# Interface mutations in a minibinder against Stonin-2

Target, human Stonin-2 (STON2): EEEITVDVRDEFSGIVSKGDNQILQHHVLTRIHILSFLSGLAECRLGLNDILVKGNEIVLRQDIMPTTTTKWIKLHECRFHGCVDEDVFHNSRVILFNPLDACRFELMRFRTVFAEKTLPFTLRTATSVNGAEVEVQSWLRMSTGFSANRDPLTQVPCENVMIRYPVPSEWVKNFRRESVLGEKSLKAKVNRGASFGSTSVSGSEPVMRVTLGTAKYEHAFNSIVWRINRLPDKNSASGHPHCFFCHLELGSDREVPSRFANHVNVEFSMPTTSASKASVRSISVEDKTDVRKWVNYSAHYSYQVALGSIW

Starting binder: KTKTVKLKVEGMDGPSKEAFRDAMKILEALSKLPGVESVRVFIEDGTVYVIYDPSKTSPEEIIKAIEEAGFKAELVSVEEK

This is the structural model for those sequences.
Amino acid sequence: EEEITVDVRDEFSGIVSKGDNQILQHHVLTRIHILSFLSGLAECRLGLNDILVKGNEIVLRQDIMPTTTTKWIKLHECRFHGCVDEDVFHNSRVILFNPLDACRFELMRFRTVFAEKTLPFTLRTATSVNGAEVEVQSWLRMSTGFSANRDPLTQVPCENVMIRYPVPSEWVKNFRRESVLGEKSLKAKVNRGASFGSTSVSGSEPVMRVTLGTAKYEHAFNSIVWRINRLPDKNSASGHPHCFFCHLELGSDREVPSRFANHVNVEFSMPTTSASKASVRSISVEDKTDVRKWVNYSAHYSYQVALGSIW
Amino acid sequence: KTKTVKLKVEGMDGPSKEAFRDAMKILEALSKLPGVESVRVFIEDGTVYVIYDPSKTSPEEIIKAIEEAGFKAELVSVEEK
Repeated sequence: EEEITVDVRDEFSGIVSKGDNQILQHHVLTRIHILSFLSGLAECRLGLNDILVKGNEIVLRQDIMPTTTTKWIKLHECRFHGCVDEDVFHNSRVILFNPLDACRFELMRFRTVFAEKTLPFTLRTATSVNGAEVEVQSWLRMSTGFSANRDPLTQVPCENVMIRYPVPSEWVKNFRRESVLGEKSLKAKVNRGASFGSTSVSGSEPVMRVTLGTAKYEHAFNSIVWRINRLPDKNSASGHPHCFFCHLELGSDREVPSRFANHVNVEFSMPTTSASKASVRSISVEDKTDVRKWVNYSAHYSYQVALGSIW
Repeated sequence: KTKTVKLKVEGMDGPSKEAFRDAMKILEALSKLPGVESVRVFIEDGTVYVIYDPSKTSPEEIIKAIEEAGFKAELVSVEEK
């Protein structure tokens, strides 16, 4: 059977403000991959929701592939695989190409902007130092359009949410082996958590608590990592926070650095949607009328919540 | 306030290099016509939708522009927006 699959993946990166997570700066990089199984010399044409064709569109077929969005996007710094005729793109904004058969490849990439005003949730973080005691607290709240009160059939989840709290290098010298700090330490989080104090003799083990997901120190990131499989959860009403708490007692005040982490890293994926609302409006294969056409969308978000100076 | 005219262009009946090139010529010709705000050309069947300002142009002028570009077009319908 003859078919072509188009994968559209957005990668959002940026920095957001401390309390209300307003987007301070951001970038979206969109990559489009093709996998095709077509006989003969198969010349393909792809049409995106490029704002430059909004008033002058060549529609390659009448029935638009799965999403006929009304949003139009700006494409900046387009880069193409060698199989694309760039002159046709510059004259018409149609991507004309001859795909590599049975081989998934990146057709093109471009930069664009985030299509919404707000992210799916906000993360407020507070830190305090009192003598040798260090506390970190976070409150995660779903944005209005992403709460558990929405119809789950129309709501795209945030998956594999990872919130990383960088740990100062001065504290790492007292970390036990990563296996001791792993899943077993979560069983004792009410009484004791993973130890990352100054010494085993003078410090107490940190206490880490979460109301959703898990939290543990992960050496691969040099961070305490709060992981949540899926948001919203059944308890993720718009105003209801999910909480993270960490308390650490160091051996002495001298071990508290004069400055430590001024940001928190947030990372997650959203299937079946795009961050920019980049979409395929049409696709055709030269002189073929019975080609199965598939379009998939996904988005990955990776950004920092700026905390400013913590001290 | 604008209107939308639906036209049918003869000879455009599938996704070919010729149909694509013809669609580009039609877009170019209509971009020069004052009052035309939006053009969509469907190359699979030759359907053309034009959003226009009726104080500046008309379906007759739109068809004439297409014909001057070398194509035959028939009026199908006109709708207000």

All structures and effects described here are computed predictions rather than measurements, and real binding may differ.

## The second strand and first helix

Trial 1 makes K6→E in the binder's first strand and F42→W in its second. Predicted affinity falls, and the starting design is retained. Binder F42 originally rests against target V59 and R61, while K6 has no stable contact. The mutant cannot be placed on the target with confidence, so its contacts offer no explanation.

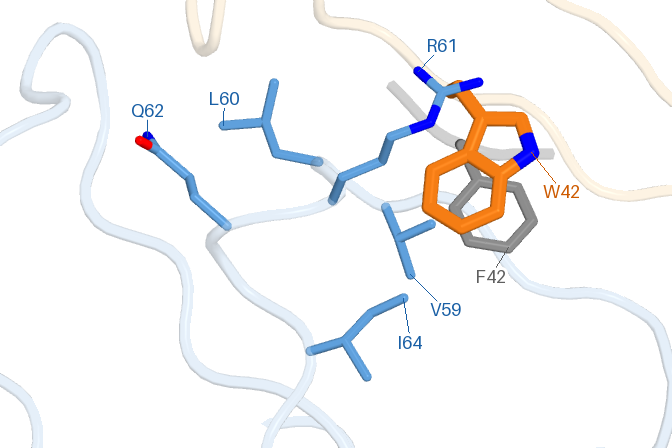
F42→W is shown with target V59, R61 and Q62, with the old side chain in gray, the new one in orange and target residues in blue. These views use one predicted model apiece and draw its polar contacts as dashes; a bond that most other predictions lack is treated as absent in the text.

Trial 2 combines K6→E with P15→L in a loop and V41→I in the second strand. Predicted affinity is essentially unchanged, and the mutations are dropped. Binder I41 reaches target I58 and preserves the hydrogen bonds to target E57 and V59, which join backbone to backbone and need no particular side chain. Binder L15 only grazes target D287 and T289, and binder E6 finds no lasting partner.

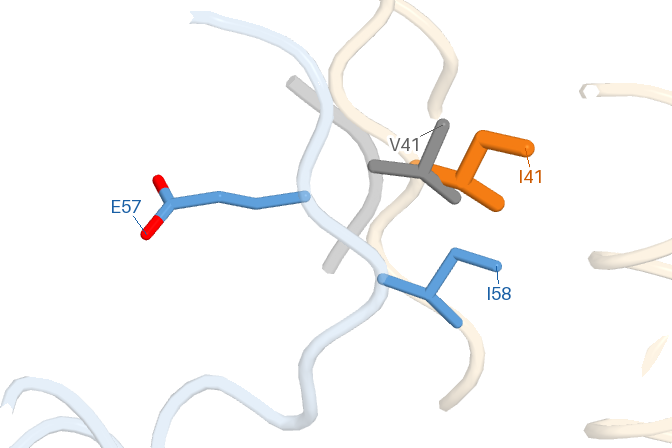
V41→I is shown with target E57 and I58.

Trial 3 introduces F20→W in the first helix and I43→Y in the loop after the second strand. Predicted affinity rises sharply, making this the best design so far. Binder W20 lies against target R45 and I58, as F20 did, but loses target V94. Its larger ring may cover the arginine and isoleucine side chains more fully. Binder Y43 keeps the backbone bond to target V59 and the contact with L60, and adds packing against I58 and V59. Both mutations plausibly bury more surface, but the trial does not separate their contributions.

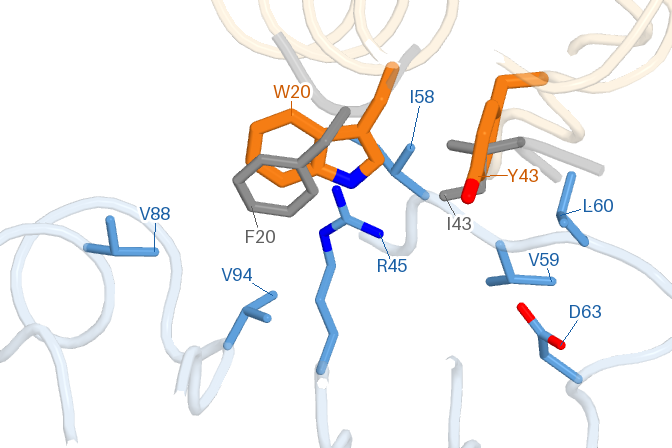
F20→W and I43→Y are shown with target R45, I58, V59 and L60.

Trial 4 applies K6→E, the loop mutation S16→T and the reversion Y43→I. The set lowers predicted affinity and is discarded. Binder positions 6 and 16 have no stable contact before or after, while I43 gives up the tyrosine's packing against target I58 and V59. That loss is a likely cause, although it is not tested alone.

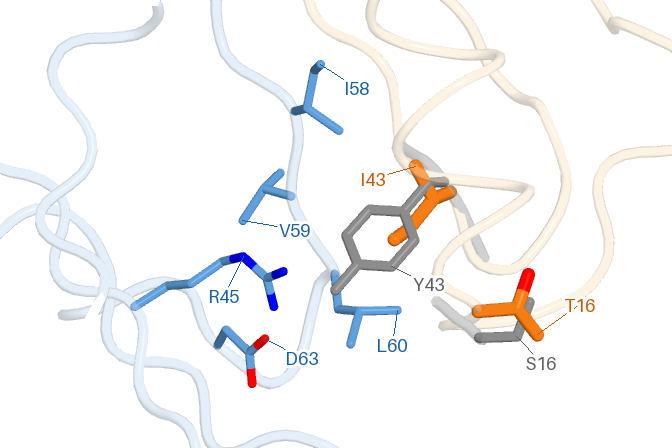
Y43→I and S16→T are shown with target R45, I58, V59 and L60.

In trial 5, K17→R in the first helix accompanies V41→K, F42→Y and E44→Y in the second strand and following loop. Predicted affinity falls steeply, and none is kept. Beforehand, binder K17 touches target E286, binder V41 and F42 lie along the target strand around V59, and binder E44 forms a salt bridge with target R61. No reliable bound arrangement emerges for the mutant. Removing the salt bridge and placing a charge near the hydrophobic target I58 could both be costly.

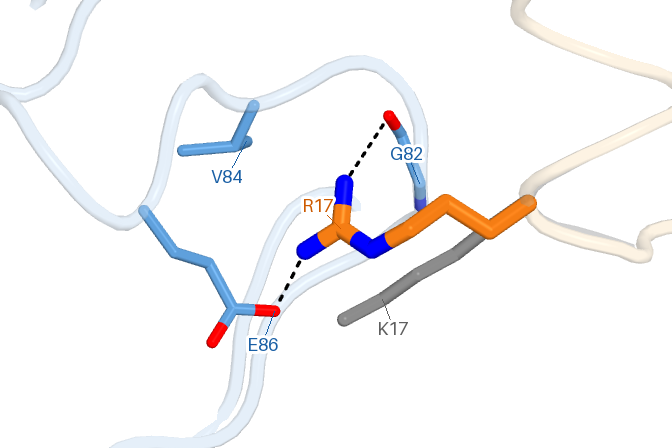
K17→R is shown with target G82, V84 and E86, with the old binder superimposed on the new pose.

Trial 6 pairs the reversions W20→F and Y43→I with M24→F in the first helix. A large fall in predicted affinity follows, so the trial 3 design stands. In that design, binder W20, M24 and Y43 all meet target I58, and M24 also reaches target S92. The mutant's placement is too uncertain to interpret. Undoing both trial 3 mutations may be enough to explain the fall, without any penalty from F24.

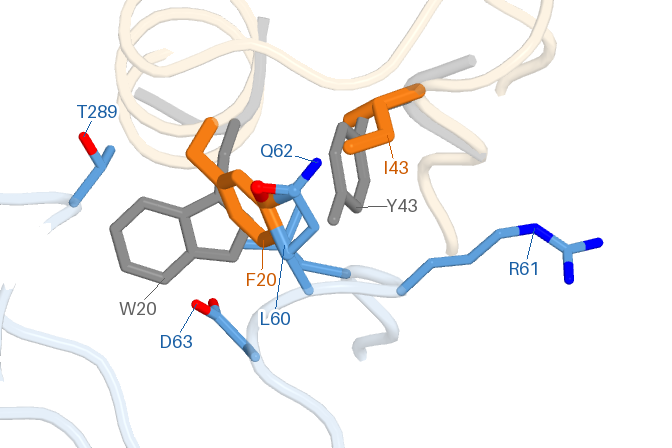
W20→F and Y43→I are shown with target L60, R61, Q62 and D63, with the old binder superimposed on the new pose.

Trial 7 alters the second strand with V39→L, R40→Y and F42→W. Predicted affinity holds level, and the set is not adopted. Binder L39 maintains the backbone pairing. Y40 exchanges the arginine's salt bridge with target E57 for a hydrogen bond to the target G55 backbone and broader packing, and removes a positive charge near target R281. Binder W42 stays against target V59, extends to Q62 and P66, and hydrogen-bonds to nearby backbone. Elsewhere, binder P15 shifts toward target D287, and both P15 and binder E44 lose target L60. The gains and losses appear to cancel.

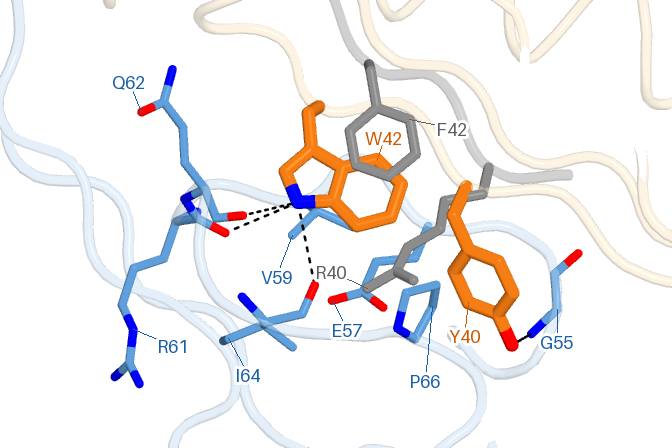
R40→Y and F42→W are shown with target G55, E57, V59, Q62 and P66.

Trial 8 repeats K6→E, S16→T and Y43→I, adding L27→M in the first helix and E37→K in the second strand. Predicted affinity rises slightly, and all five mutations pass into the best design so far. The flexible binder M27 retains the leucine's contacts with target N56 and I58 and also reaches E57. Binder K37 only brushes target K54 and N56, as binder T16 does target D287. Binder I43 again lacks the tyrosine's extra packing, V41 gains contact with target I58, and binder V39 loses its backbone bond to target G55. Comparison with trial 4 credits L27→M and E37→K as a pair, with the closer contacts of M27 making it the likelier contributor.

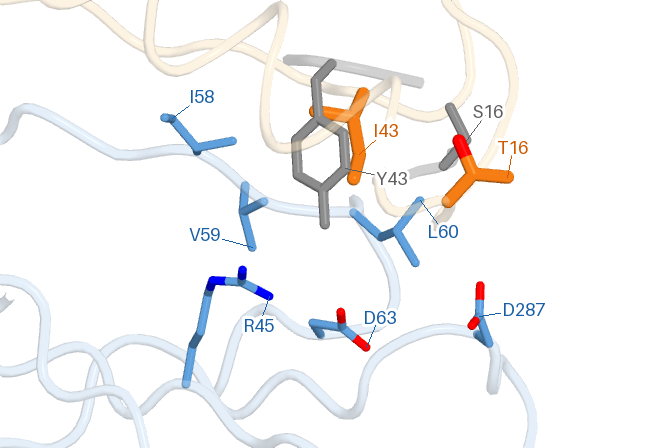
Y43→I and S16→T are shown with target I58, V59, L60 and D287.

## The first helix and the loop before it

Trial 9 makes P15→Y in the loop, with K17→R and S31→Q in the helix. There is no appreciable change in predicted affinity, and the trial 8 design remains. Binder R17 forms salt bridges with target E43 and E286, where K17 only rested against E286. Binder Y15 keeps target L60 but loses the proline's contacts with D287 and T289, including a backbone bond to D287. Binder Q31 merely skims target N56. The loop's losses may offset the new charge pairing.

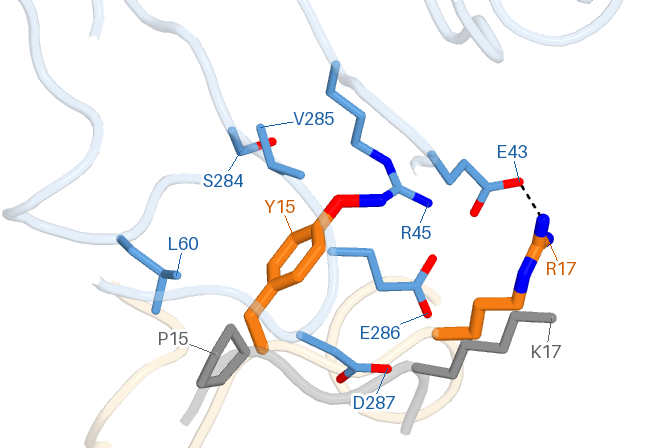
P15→Y and K17→R are shown with target E43, L60, E286 and D287.

Trial 10 combines K17→R with M24→F. Predicted affinity stays about the same, so neither is carried forward. Binder R17 again bridges to target E43 and E286, and binder F24 adds target S92 to the methionine's contact with I58. These added contacts do not explain the flat result, though exposed salt bridges often yield little because water already solvates the charges well.

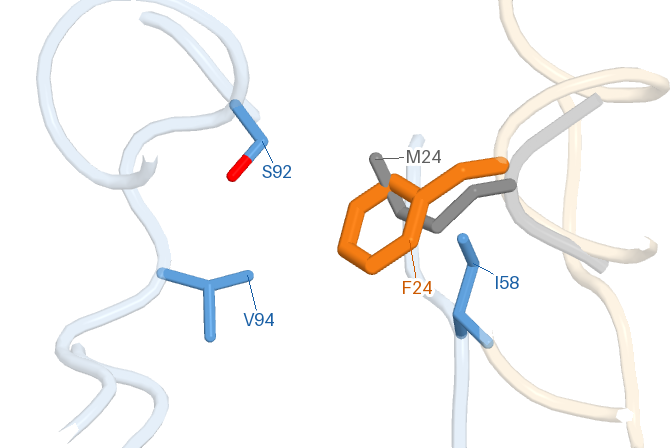
M24→F is shown with target I58, S92 and V94.

## The edges of the interface

Trial 11 makes a single mutation, S38→A, early in the second strand. It raises predicted affinity slightly and joins the best design so far. Both serine and alanine sit against target G55, and the only other contact change is that binder F42 loses target I64. The serine makes no hydrogen bond to the target, so a methyl group may suit this spot better than a partly buried hydroxyl.

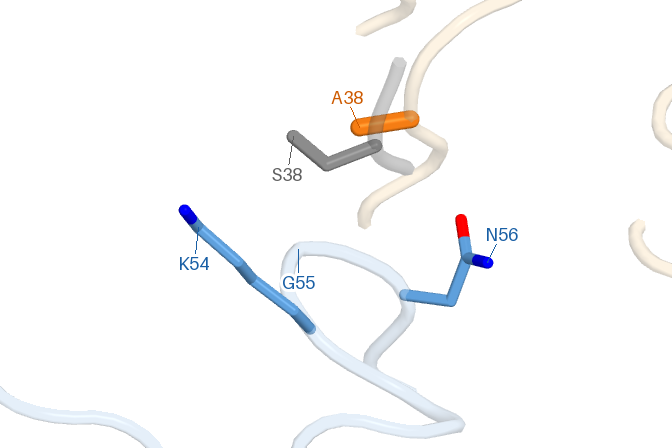
S38→A is shown with target K54, G55 and N56.

Trial 12 combines the loop mutations D13→S and G14→L with the reversion A38→S. Predicted affinity falls, and the mutations are rejected. Binder positions 13 and 14 have no lasting target contact in either form, and S38 still meets target G55. Binder P15 and R40 lose packing against target L60 and E57, respectively, while binder M24 and F42 gain target S92 and I64. Replacing a flexible glycine may distort the loop, adding to the small cost of restoring serine.

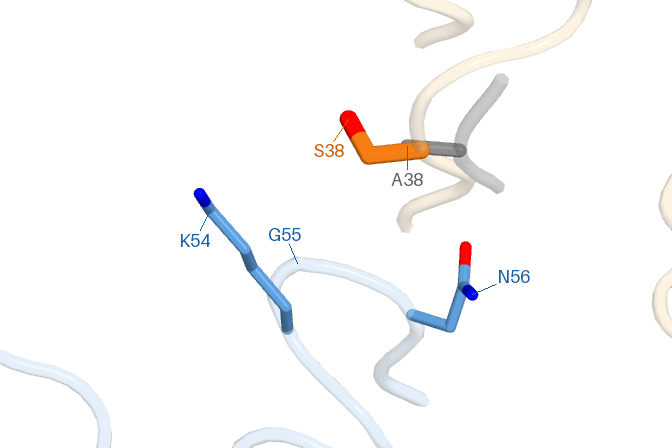
A38→S is shown with target K54, G55 and N56.

Trial 13 brings together K17→R, S31→Q and A38→S. With predicted affinity effectively unmoved, the trial 11 design is retained. Binder R17 adds salt bridges with target E43 and E286, binder Q31 lightly touches target N56, and binder S38 stays against target G55. A small gain could be masking the serine's cost, but no trial containing R17 shows a net benefit.

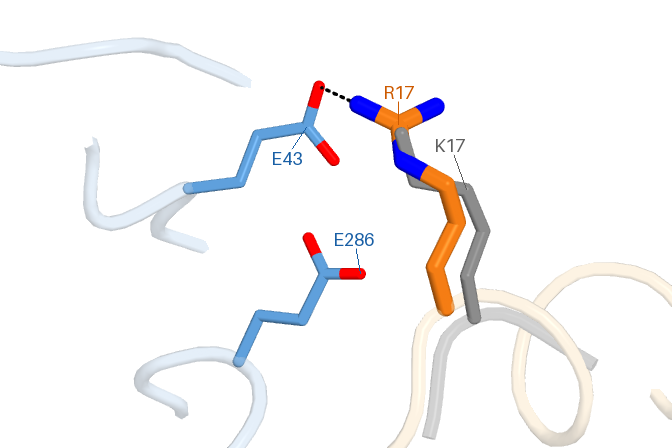
K17→R is shown with target E43 and E286.

Trial 14 makes K17→Y in the helix and D45→Q in the loop after the second strand. Predicted affinity falls sharply, and both are discarded. Before mutation, binder K17 lies against target E286 with a backbone hydrogen bond, and binder D45 forms a salt bridge with target R61. The mutant has no dependable modelled position. Each mutation removes a charge that complements the nearby target surface, so either or both could be responsible.

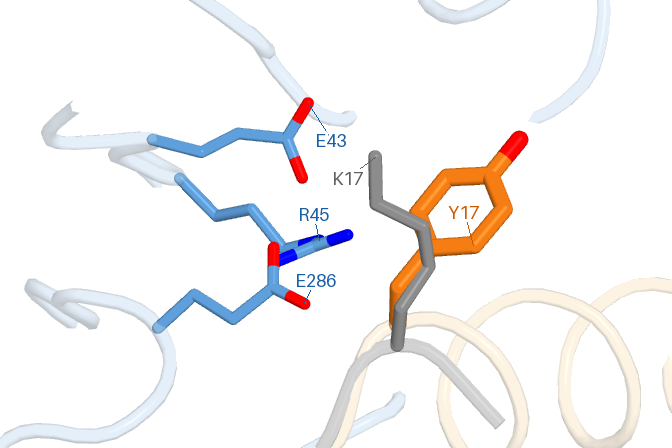
K17→Y is shown with target E43, R45 and E286.

## The whole interface

The best design overall comes from trial 11, with predicted affinity far above that of the start. It carries K6→E, S16→T, F20→W, L27→M, E37→K and S38→A, and its interface is modelled with confidence.

Final binder: KTKTVELKVEGMDGPTKEAWRDAMKIMEALSKLPGVKAVRVFIEDGTVYVIYDPSKTSPEEIIKAIEEAGFKAELVSVEEK

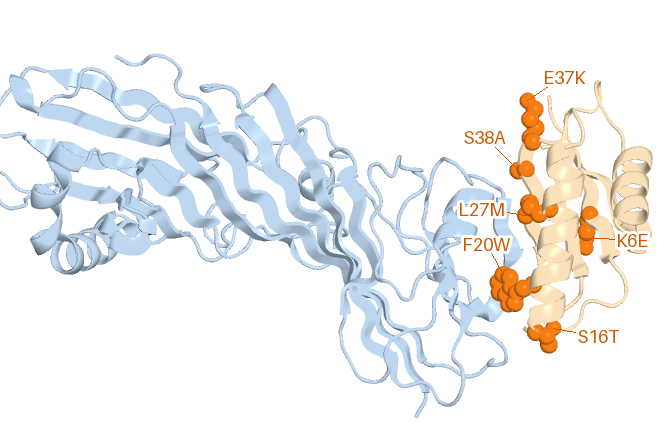
The final complex is shown with the target in pale blue, the binder in pale orange and the side chains that differ from the start as orange spheres.

The predictions favor a binder whose V39, V41 and I43 form backbone hydrogen bonds along target N56 to V59, while hydrophobic helix residues A23, M24 and M27 gather around target I58. Tryptophan at binder position 20 covers target R45 and I58 and is present in every improved design, although never tested alone. Alanine is slightly preferred to serine at binder position 38, and position 43 accommodates tyrosine or isoleucine against target L60.

Around this core, the favored design keeps complementary charges: binder K17 near target E286, binder R40 at target E57, and binder E44 and D45 at target R61. On the evidence of combined mutations, the predictions disfavor removing the charges at binder positions 17, 44 and 45, placing lysine at 41, or replacing G14 with leucine. Bulkier residues along the second strand and extra salt bridges from position 17 bring no clear predicted gain.